Scientist: What is the starting design, and how does it sit? The target is a Campylobacter protein containing a type IV restriction endonuclease Mrr domain, and the binder is a nanobody, numbered sequentially rather than by an antibody scheme.

Target, possibly a single domain: MVEYIISFGLGSILTSGYFYIEIKKLNKQKEQEKIEKEKYIEELKQANIDKGIKYEFQIGRHFKGLGYKVYMKGVKEGKKDMGIDIIAYKDKEVLLIQCKNSIYPLKQDLIRKFIGDCHMYEKENNKYLNNKIIKRVIVSNSNMDKGCELYFQQHKVECNFLQIKEN

Starting nanobody: QVQLVESGGGLVQAGGSLRLSCAASGSTFSKNTRGWYRQAPGKQRELVATITSGGRTDYADSVKGRFTISRDNAKNTVYLQMNSLKPEDTAVYYCRHLDYSKNYQWFYWGQGTQVTVSS

The predicted pose of the binder on its target:
């Protein structure tokens, strides 16, 4: 009787110790997988930021090639508070430019927000802009969807659109 | 580049008529929409009439039945025939040209022509 009780108790301790070790291994593996996933997500975020900045420089060079003097507002000011990435000057013309480097088609909401941001910028900078011809431009890697095309064609939109694919 | 030159504005008595013209020069797209807008002092610029390359027209409610938009593609010119003019039609009238495709939407404005309707 005692011998069987000791043997059974010892086997249960060893079995419990084995499962405890295996559970700790599984938890370590799970934690390592979580860390690697979070690192991958952060790397994707940084790559998207870098891709957006590269695109803004590409668009800046495009307008320089057309004879504009270009101010890289988004890059220089660190925040896109007003939704304007580039300001381009030529003669009496001032272009307020937003760059969108996305594989998804342009949507109306972005156009409305950008126009609003431009209005605020124009109001705050009226002293420097009151004798200029201001054009609002969205430059996108992607085309517009059908709803967005119809939105432009309603003739109430004071914004231009240009597709320029990323290099 | 597209340049727009408006003409035909002036002073007219209420009930009278005027015909505005807007000639486009430069490289234009085959698909384009032409339009007339107006801006009275202290008011926002408002749409008056539009015409597509296919000839489809649209009018603001305030001018329906009195104004007619038309285009001559050979002369690259858009017209606005304004009949039964009222003092509230007094404004600067602007021509607009919109070149468009799936990957390009670009509009141009004329410098404006004054229309004054005396009571």
């Amino acid at each position: 009787m005692v011998e069987y009780i000791i043997s059974f108790g010892l086997g249960s301790i060893l079995t419990s110790g084995y499962f405890y070790i295996e559970i700790k291994k599984l938890n370590k593996q799970k934690e390592q997988e979580k860390i690697e996933k979070e690192k991958y997500i952060e790397e994707l975020k940084q790559a998207n930021i870098d891709k957006g900045i590269k695109y803004e420089f590409q668009i800046g060079r495009h307008f320089k090639g057309l004879g504009y003097k270009v101010y890289m507002k988004g890059v220089k000011e660190g925040k896109k508070d007003m939704g304007i990435d580039i300001i381009a000057y030529k003669d009496k013309e001032v272009l307020l430019i937003q760059c969108k480097n996305s594989i998804y088609p342009l949507k109306q909401d972005l156009i409305r927000k950008f126009i609003g941001d431009c209005h605020m910028y124009e109001k705050e900078n009226n002293k420097y802009l009151n004798n200029k011809i201001i054009k609002r431009v969205i430059v996108s890697n992607s085309n517009m969807d059908k709803g967005c095309e119809l939105y432009f064609q309603q003739h109430k939109v004071e914004c231009n659109f240009l597709q320029i694919k990323e290099n | 580049q597209v340049q727009l030159v408006e003409s035909g504005g002036g002073l007219v008595q209420a009930g009278g008529s005027l015909r505005l013209s807007c000639a486009a020069s430069g490289s234009t797209f085959s698909k384009n929409t032409r339009g007339w807008y107006r801006q009275a002092p202290g008011k926002q610029r408002e749409l008056v009439a539009t015409i597509t390359s296919g000839g489809r027209t649209d009018y603001a409610d305030s001018v329906k039945g009195r104004f007619t938009i038309s285009r001559d593609n050979a002369k690259n010119t858009v017209y606005l025939q304004m009949n039964s003019l009222k003092p509230e039609d007094t404004a600067v009238y602007y021509c607009r040209h919109l070149d468009y495709s799936k990957n390009y939407q670009w509009f141009y404005w004329g410098q404006g022509t004054q229309v004054t309707v005396s009571s």

Colleague: Every structure and outcome here is computed, and none is measured. The binder's CDR3 runs along a target strand, making backbone hydrogen bonds with target Asn160, Phe161 and Gln163. Binder Thr33, Tyr37, Leu47 and Thr50 gather around His155 in a target loop.

Scientist: What does Q105F+F107N do in CDR3?

Colleague: Binder Gln105 lies against target Met144, Phe152 and Phe161, and binder Phe107 against target Glu158, Cys159 and Asn160. The variant ranks higher and becomes the incumbent. Phe105 also reaches target Glu149 and Gln153, Asn107 hydrogen-bonds to target Cys159 and Asn160, and binder Leu98 now meets Gln153. A nonpolar side chain plausibly suits the patch around 105, but either mutation could be responsible.

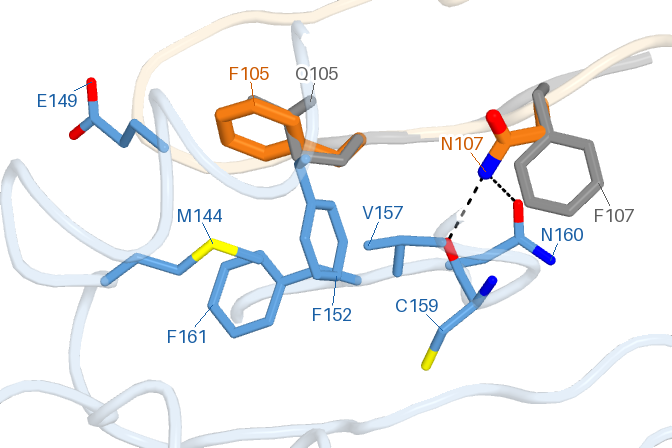
Q105F+F107N near target Met144, Phe152, Asn160 and Phe161, with old side chains gray, new ones orange and target residues blue. Throughout, dashed lines are the polar contacts of just the one model drawn; the text counts only contacts that most of the models share.

Scientist: And N103D?

Colleague: Binder Asn103 rests against target Gln163, and their backbones hydrogen-bond. Predicted affinity decreases. Aspartate keeps both interactions, so the contacts offer no explanation; its charge may be unwelcome here.

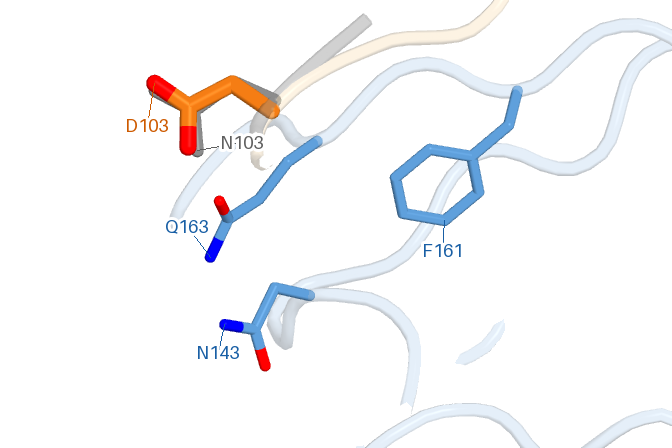
N103D beside target Asn143 and Gln163.

Scientist: How does L98N+F105H fare?

Colleague: In CDR3, Leu98 touches target Gln153, while Phe105 covers the target's Met144, Phe152 and Phe161 patch. The pair underperforms in silico. Asn98 has no stable partner, and His105 keeps the patch but loses target Glu149 and Gln153. Both mutations add polarity, so either might weaken the packing.

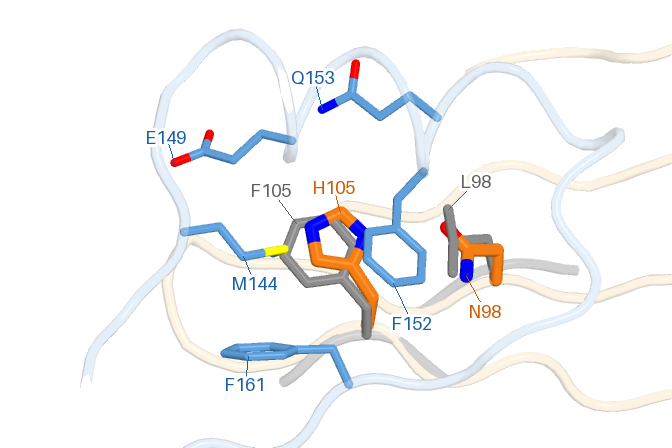
L98N+F105H with target Met144, Phe152, Gln153 and Phe161.

Scientist: What about D58Y+F105T?

Colleague: Asp58, in CDR2, has no lasting contact with the target, whereas Phe105 sits on that hydrophobic patch. This variant ranks far lower. Tyr58 also finds no partner. Thr105 hydrogen-bonds to the backbone of target Phe161 but packs only against Phe152. Lost nonpolar contact is the likely cost, though the mutations cannot be separated.

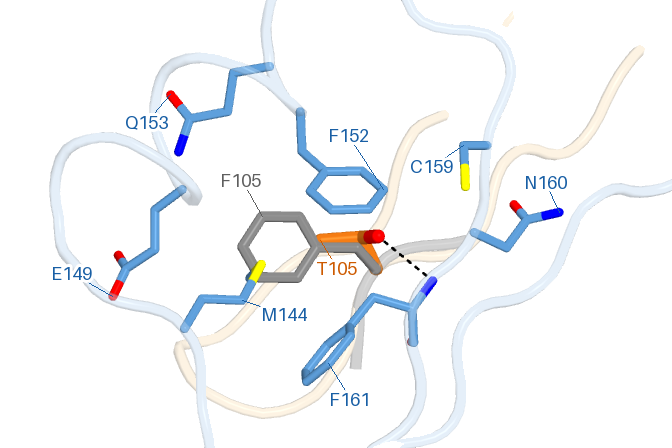
F105T with target Met144, Phe152 and Phe161.

Scientist: What happens with F105Y alone?

Colleague: Binder Phe105 spans the patch and extends to Glu149 and Gln153 on the target helix. The mutation is predicted to be tolerated, ranking about level, so the incumbent stays. Tyrosine retains most of the packing and hydrogen-bonds to Gln153. That bond may merely repay the cost of taking the hydroxyl out of water.

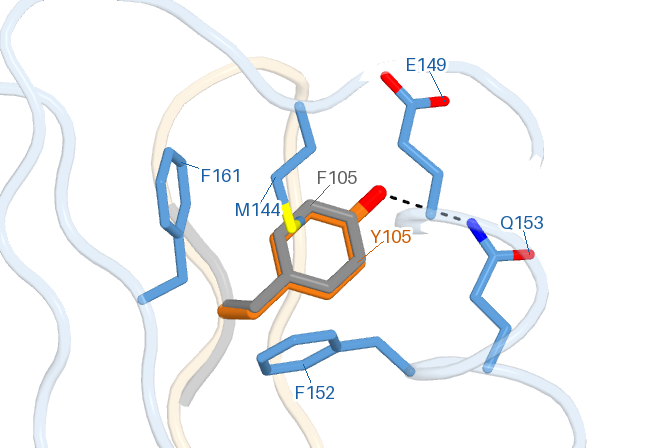
F105Y near target Phe152, Gln153 and Phe161.

Scientist: And D58E+N107P?

Colleague: Binder Asp58 has no steady partner, while Asn107 bonds to target Cys159 and Asn160, partly through its own backbone. The combination is predicted to be severely damaging. No reliable bound arrangement emerges, so the new contacts are unknown. Proline lacks an amide hydrogen and constrains the backbone, which could disrupt strand pairing, but a role for Glu58 cannot be excluded.

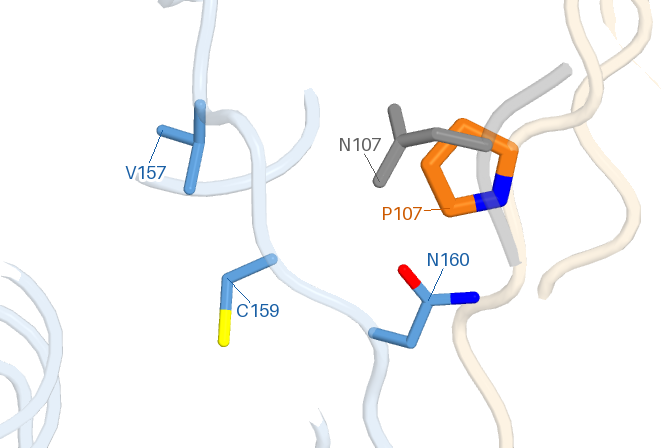
N107P with target Val157, Cys159 and Asn160.

Scientist: Where does F105V land?

Colleague: The ring of binder Phe105 touches the hydrophobic patch plus target Glu149 and Gln153. Valine outperforms it in silico and is carried forward. It gives up those two outer contacts but keeps the patch and the backbone bond to target Phe161, while binder Lys102 gains a backbone bond with target Met144. Valine favors extended backbones and may help the strands pair, without the polar hydroxyl of the similarly shaped threonine.

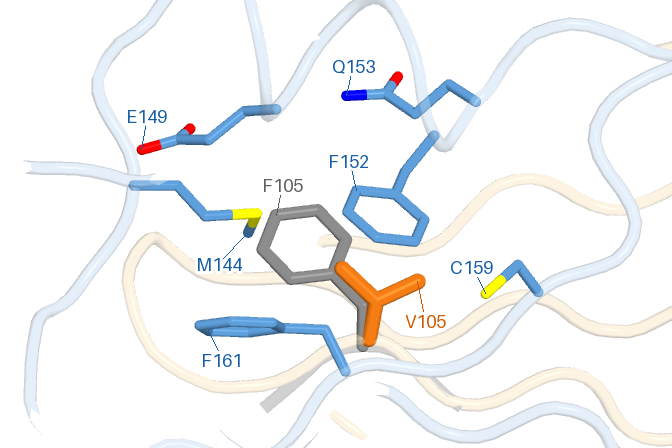
F105V against target Met144, Phe152 and Phe161.

Scientist: What does L98F do?

Colleague: Binder Leu98 leans on target Gln153. The mutation is expected to reduce affinity. Phenylalanine touches the same residue, leaving the cause unclear; a rigid ring may simply fit less comfortably.

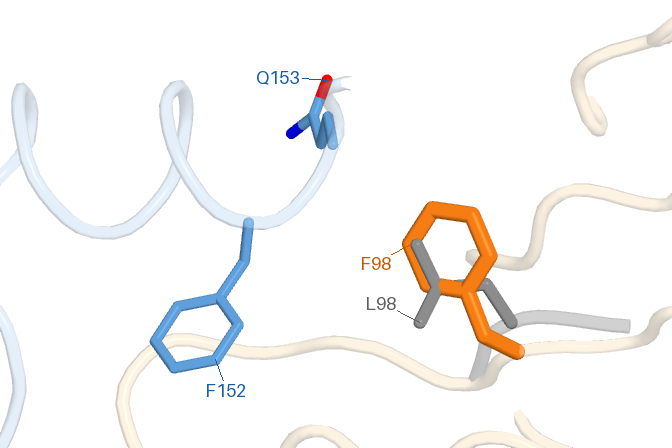
L98F beside target Phe152 and Gln153.

Scientist: How about N107I?

Colleague: Binder Asn107 hydrogen-bonds to target Asn160 and the backbone of Cys159. Predicted affinity increases, making this the incumbent. Isoleucine drops the side-chain bonds, keeps its backbone bond to Asn160 and lies against target Glu158. That glutamate gains a salt bridge with binder Arg96 and a hydrogen bond with framework Trp109, so the benefit may come partly through these neighbors.

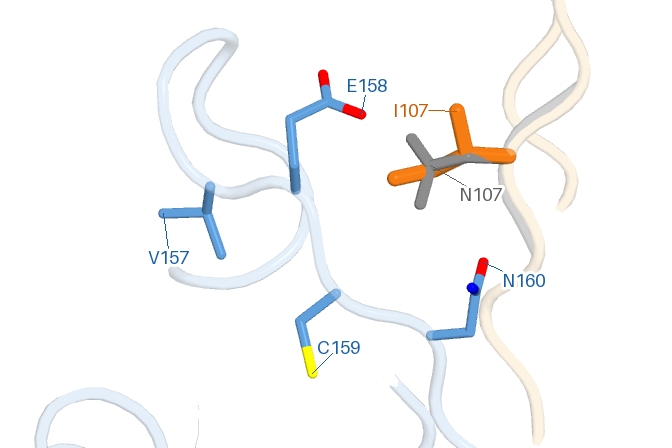
N107I with target Glu158, Cys159 and Asn160.

Scientist: And Y100R?

Colleague: Tyr100, in CDR3, rests on target Gln153. The variant underperforms by a wide margin in silico. Arginine still reaches Gln153, but binder Leu98 no longer does. The ring probably organizes this corner in a way that a flexible, charged chain cannot.

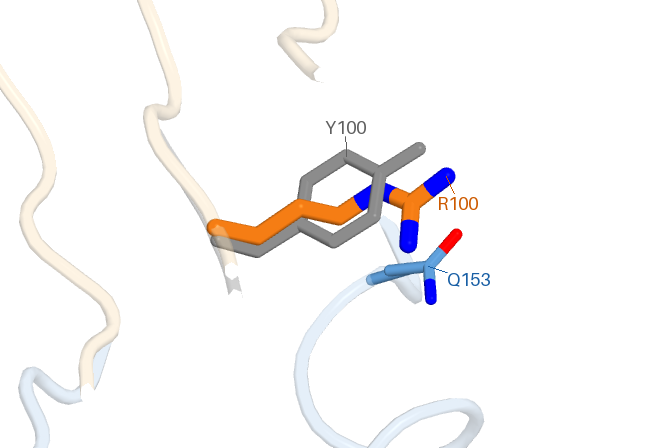
Y100R next to target Gln153.

Scientist: What comes of N103G?

Colleague: Binder Asn103 both packs and pairs backbones with target Gln163. Predicted affinity decreases sharply. Glycine keeps only the backbone bond, and losses spread: binder Arg96 loses its salt bridge, Leu98 its contact with target Gln153, and Lys102 its bond to target Met144. Added flexibility may loosen the whole loop.

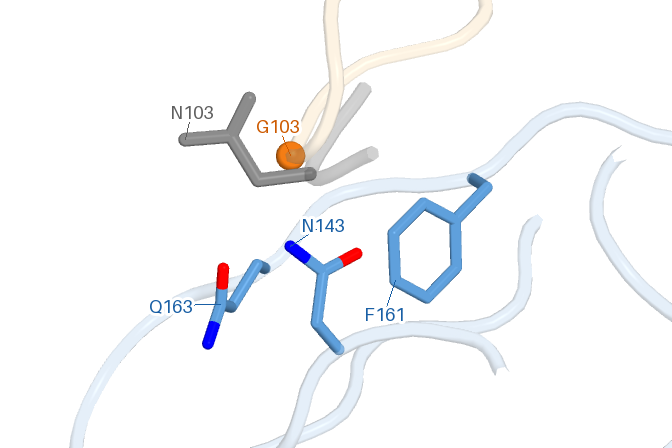
N103G near target Asn143, Phe161 and Gln163.

Scientist: What about T33I, in CDR1?

Colleague: Binder Thr33 touches target His155 in the starting design, but has no consistent contact in the incumbent. The mutation is predicted to be advantageous and is kept. Isoleucine reaches target Gln153, joining binder Leu98 and Tyr100. Its larger nonpolar surface probably fills a gap there.

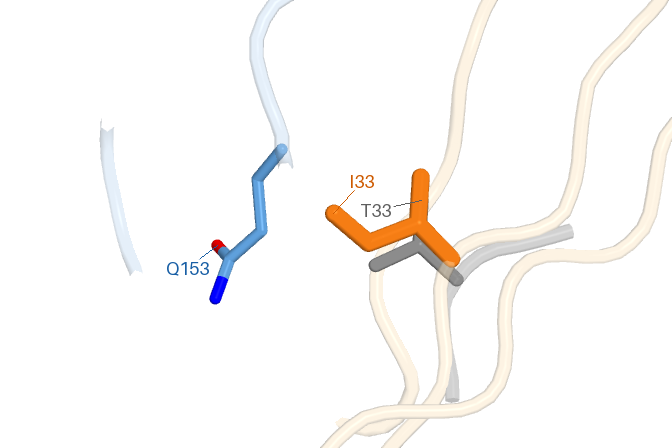
T33I beside target Gln153.

Scientist: And I33F?

Colleague: Binder Ile33 sits against target Gln153. Phenylalanine ranks lower. Despite its size it only grazes that residue, suggesting that shape matters more than bulk.

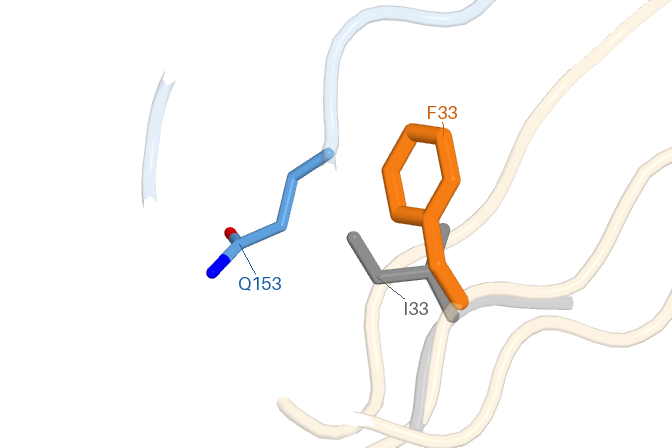
I33F with target Gln153.

Scientist: How does I33G compare?

Colleague: It replaces the same isoleucine on target Gln153, and is expected to reduce affinity greatly. Glycine just brushes target His155. Binder Arg96 picks up contacts with that histidine, but framework Tyr37 and Leu47 lose theirs, and Trp109 loses its hydrogen bond to target Glu158. Removing the side chain seems to change how the nanobody is seated.

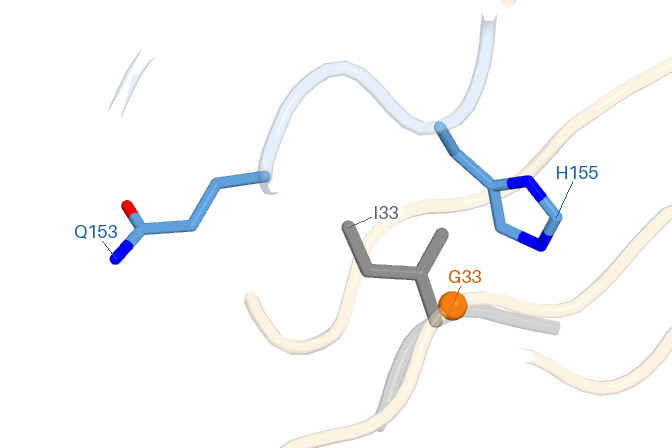
I33G near target Gln153 and His155.

Scientist: What does I107F do?

Colleague: Binder Ile107 contacts target Glu158 and bonds through its backbone to Asn160. Restoring the starting phenylalanine underperforms in silico. The ring touches target Glu158, Cys159 and Asn160, yet Glu158 loses its salt bridge to binder Arg96 and its contacts with Trp109. The wider reach apparently comes at the expense of that network.

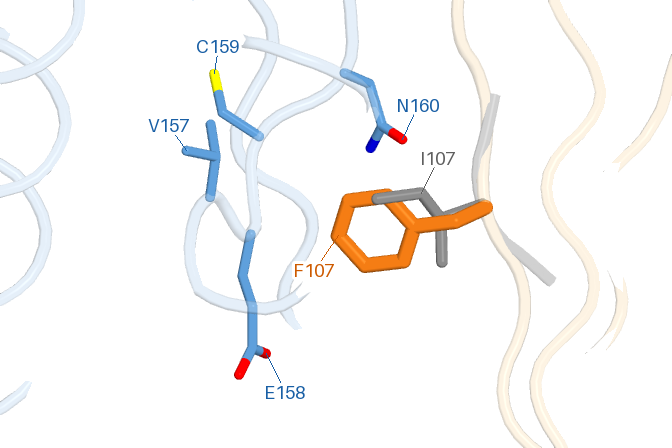
I107F against target Glu158, Cys159 and Asn160.

Scientist: And Y100H?

Colleague: Binder Tyr100 lies on target Gln153. Predicted affinity is essentially unchanged, and the incumbent keeps tyrosine. Histidine preserves the packing and adds a hydrogen bond to Gln153. Taken with arginine, this suggests that a flat ring matters more than an extra bond.

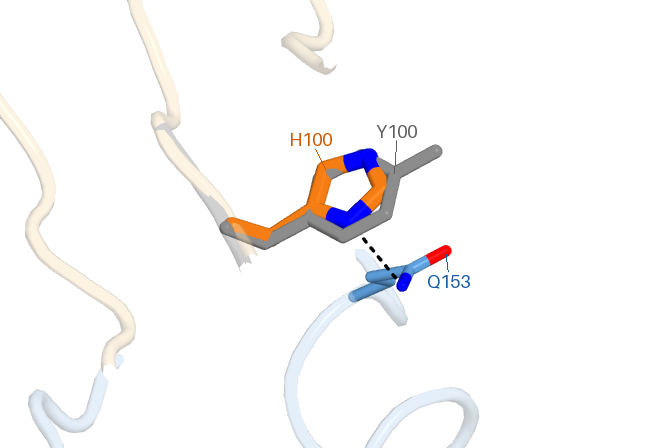
Y100H beside target Gln153.

Scientist: Which design is best overall?

Colleague: The one carrying T33I+Q105V+F107I relative to the start. It ranks far higher than the starting nanobody, and its interface is predicted with confidence.

Its sequence: QVQLVESGGGLVQAGGSLRLSCAASGSTFSKNIRGWYRQAPGKQRELVATITSGGRTDYADSVKGRFTISRDNAKNTVYLQMNSLKPEDTAVYYCRHLDYSKNYVWIYWGQGTQVTVSS

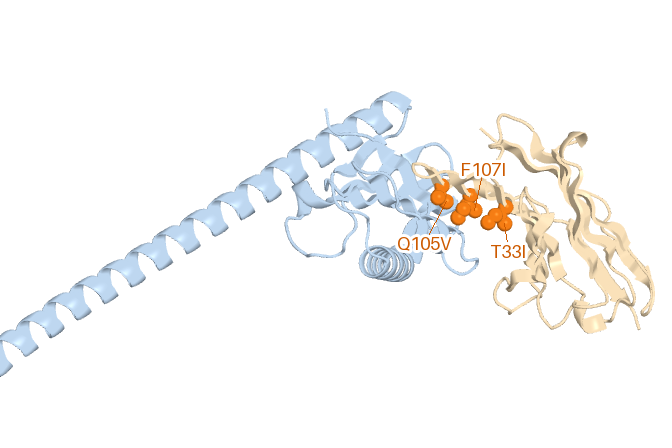
The whole final complex, with the target pale blue, the binder pale orange and the side chains of T33I+Q105V+F107I as orange spheres.

Scientist: So what does this target want from a binder?

Colleague: The predictions favor a CDR3 whose backbone bonds to target Met144, Asn160, Phe161 and Gln163, with binder Tyr104 and Trp106 covering the strands around target Leu162. They prefer branched, nonpolar side chains at three binder positions. Val105 sits on the target's Met144, Phe152 and Phe161 patch, Ile107 accommodates the approach of binder Arg96 and Trp109 to target Glu158, and Ile33 meets target Gln153. Around that glutamine they also favor binder Leu98 and a ring at 100, either tyrosine or histidine, while framework Tyr37 and Leu47 hold target His155.

They disfavor glycine at binder 33 or 103, aspartate in place of Asn103, arginine at 100, and phenylalanine at 33, 98 or 107. Proline at 107, asparagine at 98 and threonine or histidine at 105 are suspect too, though each appears only alongside another mutation. Overall, a side chain that preserves its neighbors' interactions tends to rank higher than one that merely touches more of the target.